The binder, a nanobody, covers a largely hydrophobic surface formed by helices and neighboring loops on a peptidoglycan binding-like domain-containing protein.

Target sequence: MHKFSTVKSGSYGTDVIVLQTVLSLLHYTGKDGKPLTIDGGCGTNTVYAINSFQTSMRAYGYECGTNGVNDGCFGESCWKVLGVVM

Starting nanobody: QVQLVESGGGLVQAGGSLRLSCAASGATKKPLSITWFRQAPGKEREFVAAVTWIRDITTYLPSVKGRFTISRDNAKNTVYLQMSSLKPEDTAVYYCGGSHSFLSRRESDIDYWGQGTQVTVSS

Folding the sequences together gives this model.
């Protein structure tokens, strides 16, 4: 049982709000280059930001994603890197 | 394994300035954040300032905001804490810590610690 759920395309709720807020603080953007709308819905812009984050983590030697590739899914390994997992 | 070495501490009069350095070496996995803590005698370790290696995000303890500036030099693998307008209450041992998480504000979130450097501010 995880404190945070996996956020992926179509996810909705409080965990998405938390993710959008933290990704915005880290200056990850949607596809339009603008800050994410913090609306609790994981759409195209939030998935773009997730993939951007995953790319950044691989460059620094941190795995976040399935089998080391961008999958647009923000799961437990990604939450751990953010430091919000208790 | 990351090794962190602090330097730049010393004795300074109130109103003065010091720059602390935290040099990192020997890393197989670079820390995502470097955080300065301080500990005055008889007190718990207190968060002072943090910076991330990715995106250069800085955060500060409210009582030092505007007086302290944290920065990094990626070429030298060094993080600096520029302390200005120093007050006697800033007297403490200052520690740098490295973390494998971005949001590492608690002592328990730190994966690597330096040995500390003494800062003493006289009135």

All structures here are predicted, and every binding outcome comes from scoring those modelled interfaces rather than from measurement. Numbering is sequential along each chain, not by an antibody scheme. Each design edits the working design, initially the starting nanobody, and replaces it only by scoring above it.

## Glycine at 102

What does F102G do in CDR3? It is predicted to impair binding. The binder's F102 rests against target L26, F53, M57 and V81, and its backbone hydrogen-bonds with that of V81. With glycine the complex cannot be modelled reliably, which suggests that this hydrophobic pocket needs filling.

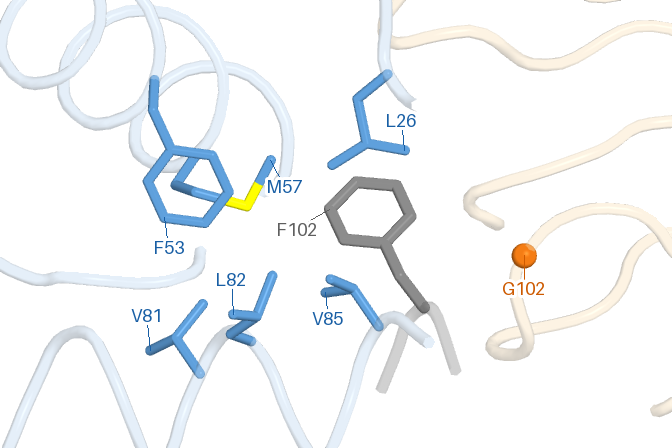
F102G is shown near target L26, F53, M57 and V81, with the old side chain gray, the new orange and the target's residues blue. Each close-up shows one of several predicted models, with close polar atoms joined by dashes; the text goes by what most predictions agree on, which may be fewer bonds.

## Valines in CDR2

How does I54V+I57V fare? The pair is predicted to be neutral and is not kept. Like the isoleucines, V54 touches target Y60 and V57 touches target L26 and H27, so the slightly shorter side chains appear to do the same job.

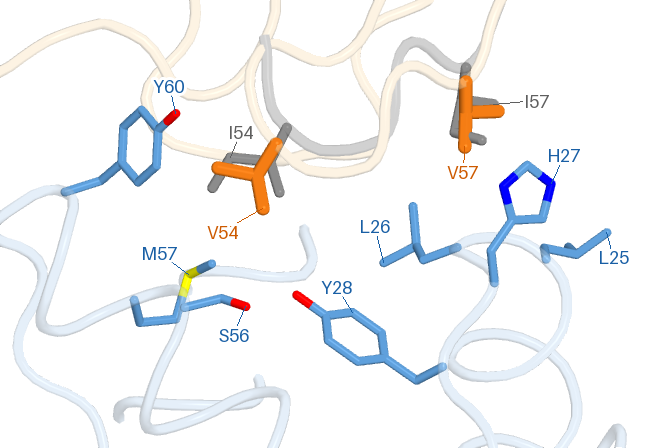
I54V+I57V is shown near target L26, H27 and Y60.

## Phenylalanine at 32

What follows from L32F in CDR1? Predicted affinity decreases. The binder's leucine lies against target Y62, whereas the variant has no dependable placement. A rigid ring may fit this space less well than a branched chain.

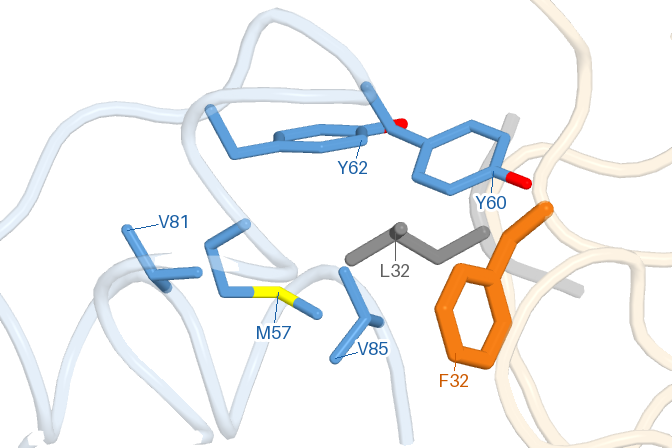
L32F is shown near target M57, Y60, Y62 and V81.

## Glycine at 101

How does S101G compare? It scores below the working design. The binder's serine hydrogen-bonds to the backbone of target K80. Glycine removes the hydroxyl and may loosen CDR3, and either could account for the uncertain model that results.

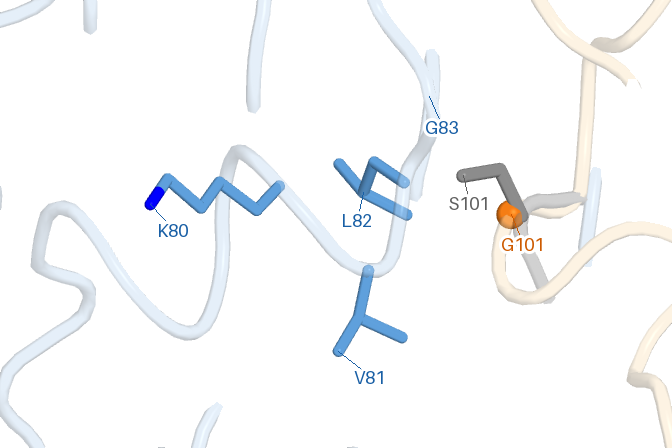
S101G is shown near target K80, V81, L82 and G83.

## Phenylalanine at 103

What is the effect of L103F in CDR3? It is predicted to improve binding and enters the working design. Leucine offers a backbone hydrogen bond with target L82. Phenylalanine keeps that bond and also reaches target V22, L25 and L26, probably burying hydrophobic surface that leucine leaves unused. Elsewhere, binder L32 gains contact with target Y60 and V81, while binder I57 leaves target H27.

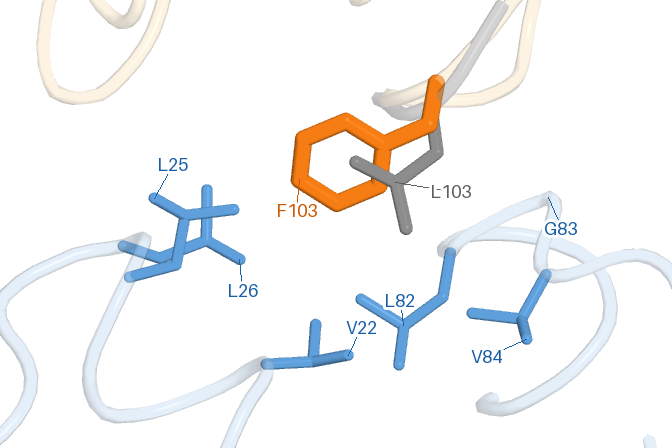
L103F is shown near target V22, L25, L26 and L82.

## Position 32 alongside F103

What does L32F do with F103 present? It is inferior by the score. The binder's leucine now nestles among target M57, Y60, Y62 and V81, and with phenylalanine the binding position again becomes uncertain. Crowding is a plausible cause.

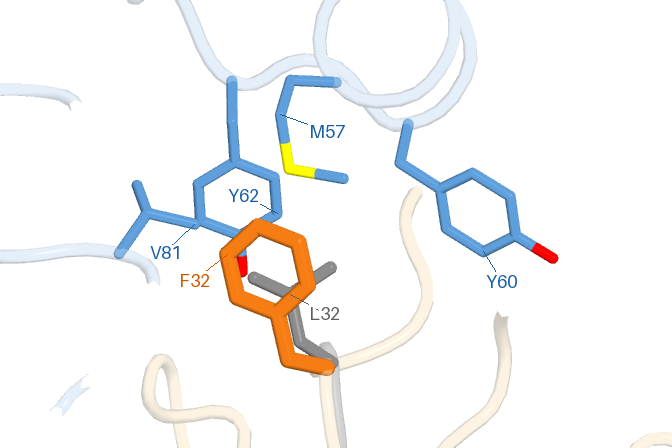
L32F, laid onto the earlier design's pose, is shown near target M57, Y60, Y62 and V81.

## Tyrosine at 102

How does the pocket respond to F102Y? The edit is predicted to be deleterious. The binder's phenylalanine contacts target L26, F53, M57, V81 and L82, but tyrosine yields no trustworthy arrangement. Its hydroxyl lengthens the side chain and may find neither room nor a partner there.

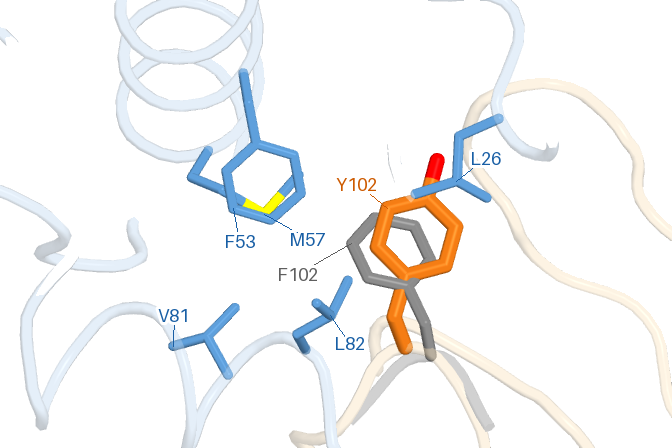
F102Y is shown near target L26, F53, M57, V81 and L82.

## Tryptophan at 101

What happens with S101W? Predicted affinity decreases. In the working design the serine only grazes target residues K80 through G83, and with tryptophan the model is unreliable. As glycine also scores below serine, this position may need a small side chain that still restrains the loop.

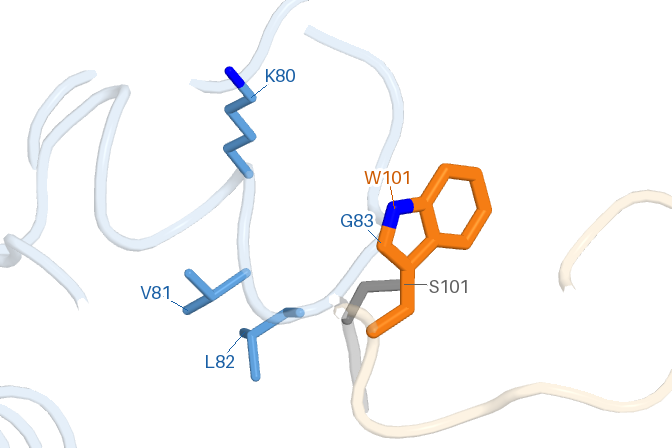
S101W is shown near target K80, V81, L82 and G83.

## Histidine at 102

Where does F102H rank? It scores above the working design and is carried forward. Histidine keeps the contacts with target L26, F53 and M57 and the backbone bond with V81. It packs less against V81 and L82, but adds a side-chain hydrogen bond to the V81 backbone and a backbone bond with L82. A compact ring with a polar edge may thus suit both the pocket and its rim.

Binder R55 also shifts from target Y28 to H27, and target V81 trades contact with binder L32 for S101.

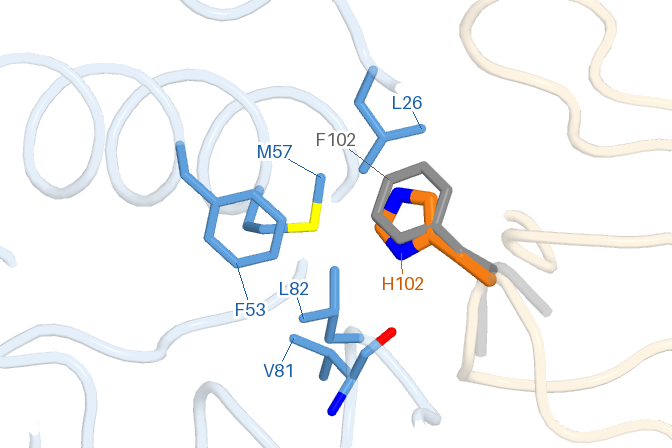
F102H is shown near target L26, F53, M57, V81 and L82.

## Aspartate at 102

What about H102D? It scores far below the working design, with no reliable placement on the target. Aspartate lacks the ring that meets target L26, F53 and M57, and its side chain ordinarily cannot donate a hydrogen bond to the V81 backbone. Burying its negative charge is probably costly too.

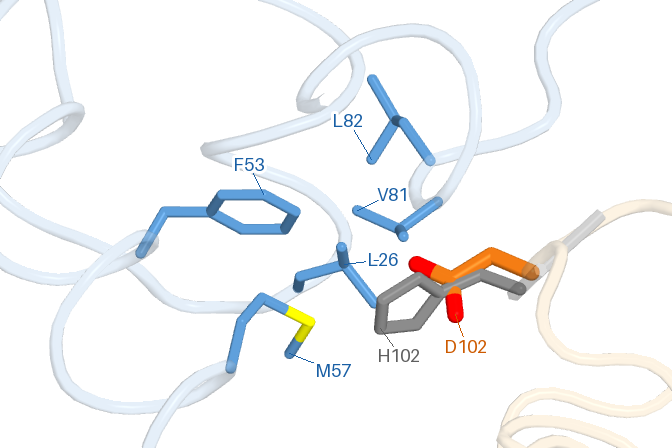
H102D, laid onto the earlier design's pose, is shown near target L26, F53, M57, V81 and L82.

## Glycine at 55

What does R55G do in CDR2? It is predicted to be beneficial and joins the working design. Arginine leans on target L26 and H27 and hydrogen-bonds to the L26 backbone, while glycine only skims them, so local contacts do not explain the gain.

The binder may instead settle better without the long side chain. Its K30 gains a backbone bond with target Y60, its W53 meets Y60, and its L32 regains target V81.

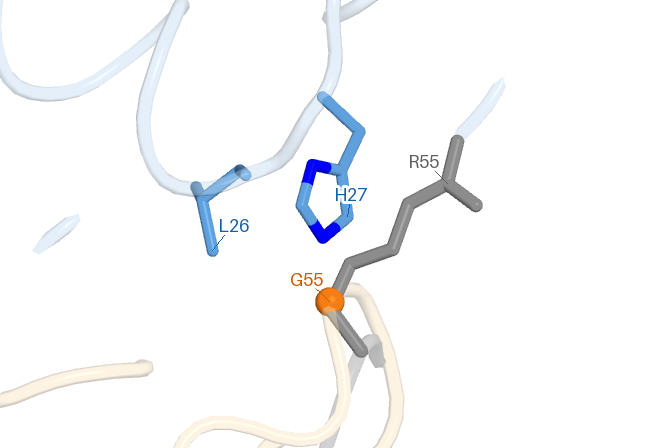
R55G is shown near target L26 and H27.

## Positions 56 and 57

How does D56G+I57F fare in CDR2? Predicted affinity increases, and both edits are kept. Binder position 56 has no lasting target contact before or after. F57 lies against target L25 as isoleucine does, and binder T52 newly meets target L26. A broader hydrophobic face, a more flexible turn or the lost charge could help, but neither edit can be credited alone.

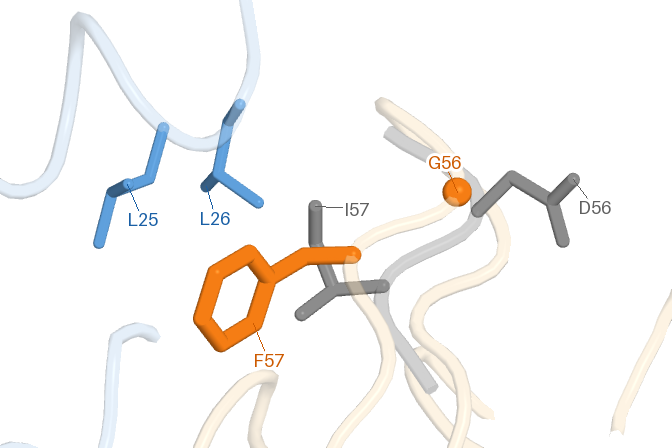
D56G+I57F is shown near target L25 and L26.

## Alanine at 31

What comes of P31A in CDR1? It scores about level with the working design and is not adopted. Proline and alanine both merely brush target Y60 and Y62, so the proline ring seems to contribute little. Binder F103 loses contact with target L25, without evident cost.

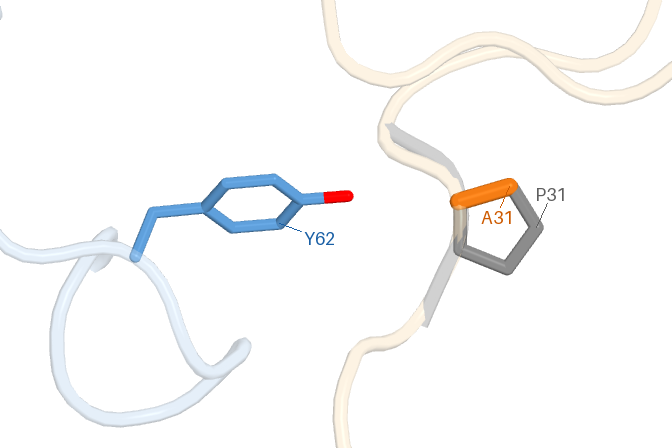
P31A is shown near target Y62.

## Lysine at 32

How does L32K compare? It is far inferior by the score, and the modelled complex is uncertain. The binder's leucine sits among target M57, Y60, Y62 and V81, where lysine would probably force a charge into mostly nonpolar surroundings.

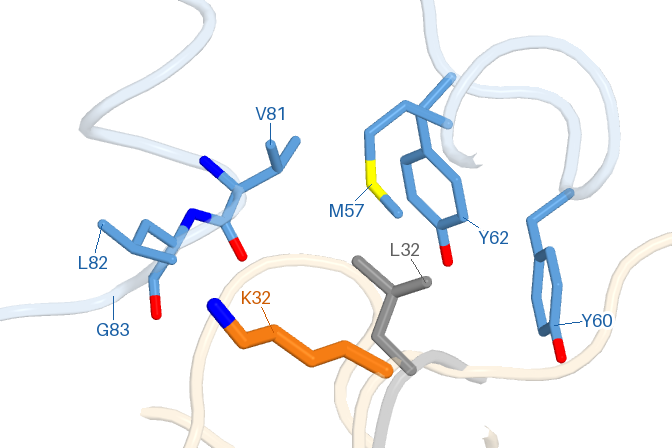
L32K, laid onto the earlier design's pose, is shown near target M57, Y60, Y62 and V81.

## Positions 32 and 54

What is the result of L32W+I54L? The pair is predicted to impair binding severely, leaving no dependable model. Beforehand, binder L32 occupies its hydrophobic niche and binder I54 touches target Y28 and Y60. Crowding by tryptophan would agree with the L32F results, but the effect of I54L cannot be separated.

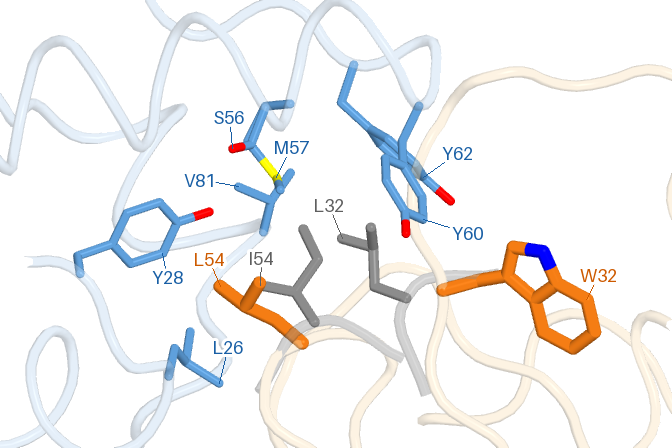
L32W+I54L, laid onto the earlier design's pose, is shown near target Y28, M57, Y60, Y62 and V81.

## Asparagine at 103

What does F103N do? Predicted affinity decreases sharply. Asparagine touches target G83 and hydrogen-bonds to its backbone, but gives up phenylalanine's contacts with target V22, L25, L26 and L82 and the backbone bond with L82. At target V81, binder H102 gains a hydrogen bond to the backbone while binder S101 loses contact. The new polar bonds apparently cannot make up for the uncovered hydrophobic patch.

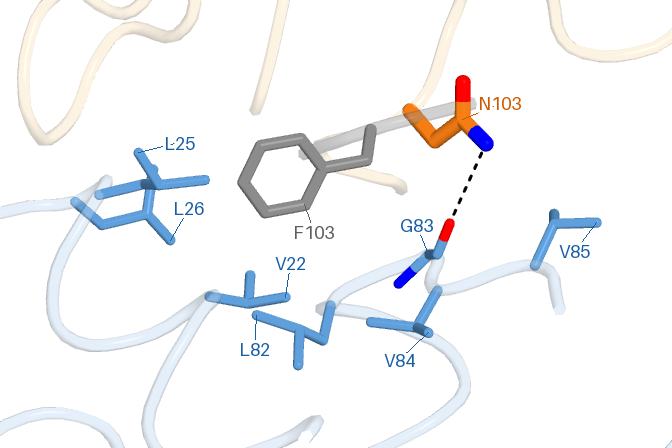
F103N is shown near target V22, L25, L26, L82 and G83.

## What the target wants

The best design carries R55G+D56G+I57F+F102H+L103F. It scores far above the starting nanobody, and its interface is predicted with confidence.

Final nanobody: QVQLVESGGGLVQAGGSLRLSCAASGATKKPLSITWFRQAPGKEREFVAAVTWIGGFTTYLPSVKGRFTISRDNAKNTVYLQMSSLKPEDTAVYYCGGSHSHFSRRESDIDYWGQGTQVTVSS

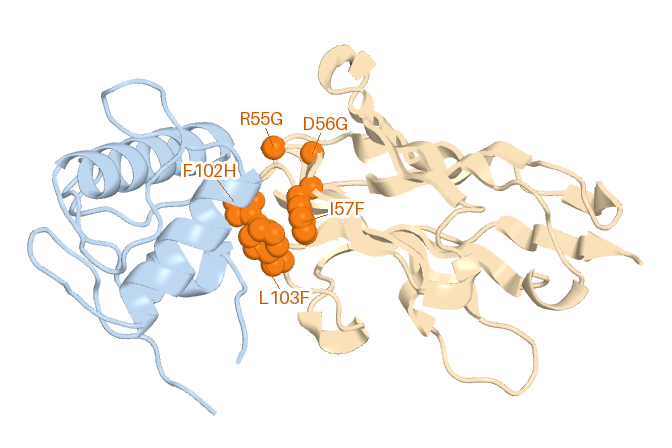
The final complex is shown with the target pale blue, the binder pale orange and the side chains that differ from the start as orange spheres.

The predictions favor a CDR3 anchored at positions 102 and 103, with backbone hydrogen bonds to target V81 and L82. Position 102 does best with a compact ring against target L26, F53 and M57, histidine ahead of phenylalanine. Position 103 favors phenylalanine over target V22, L25 and L26, and serine is the best residue tried at 101.

In CDR1, the models favor leucine at 32, among target M57, Y60, Y62 and V81, while position 31 tolerates alanine. Binder K29, K30 and H100 also contact target Y62 but are untested. In CDR2, they favor glycine at 55, whose backbone hydrogen-bonds to target H27 in the final model, and G56 together with F57.

The predictions argue against aromatic bulk or lysine at 32, glycine or tryptophan at 101, glycine, tyrosine or aspartate at 102, and asparagine in place of the hydrophobic ring at 103.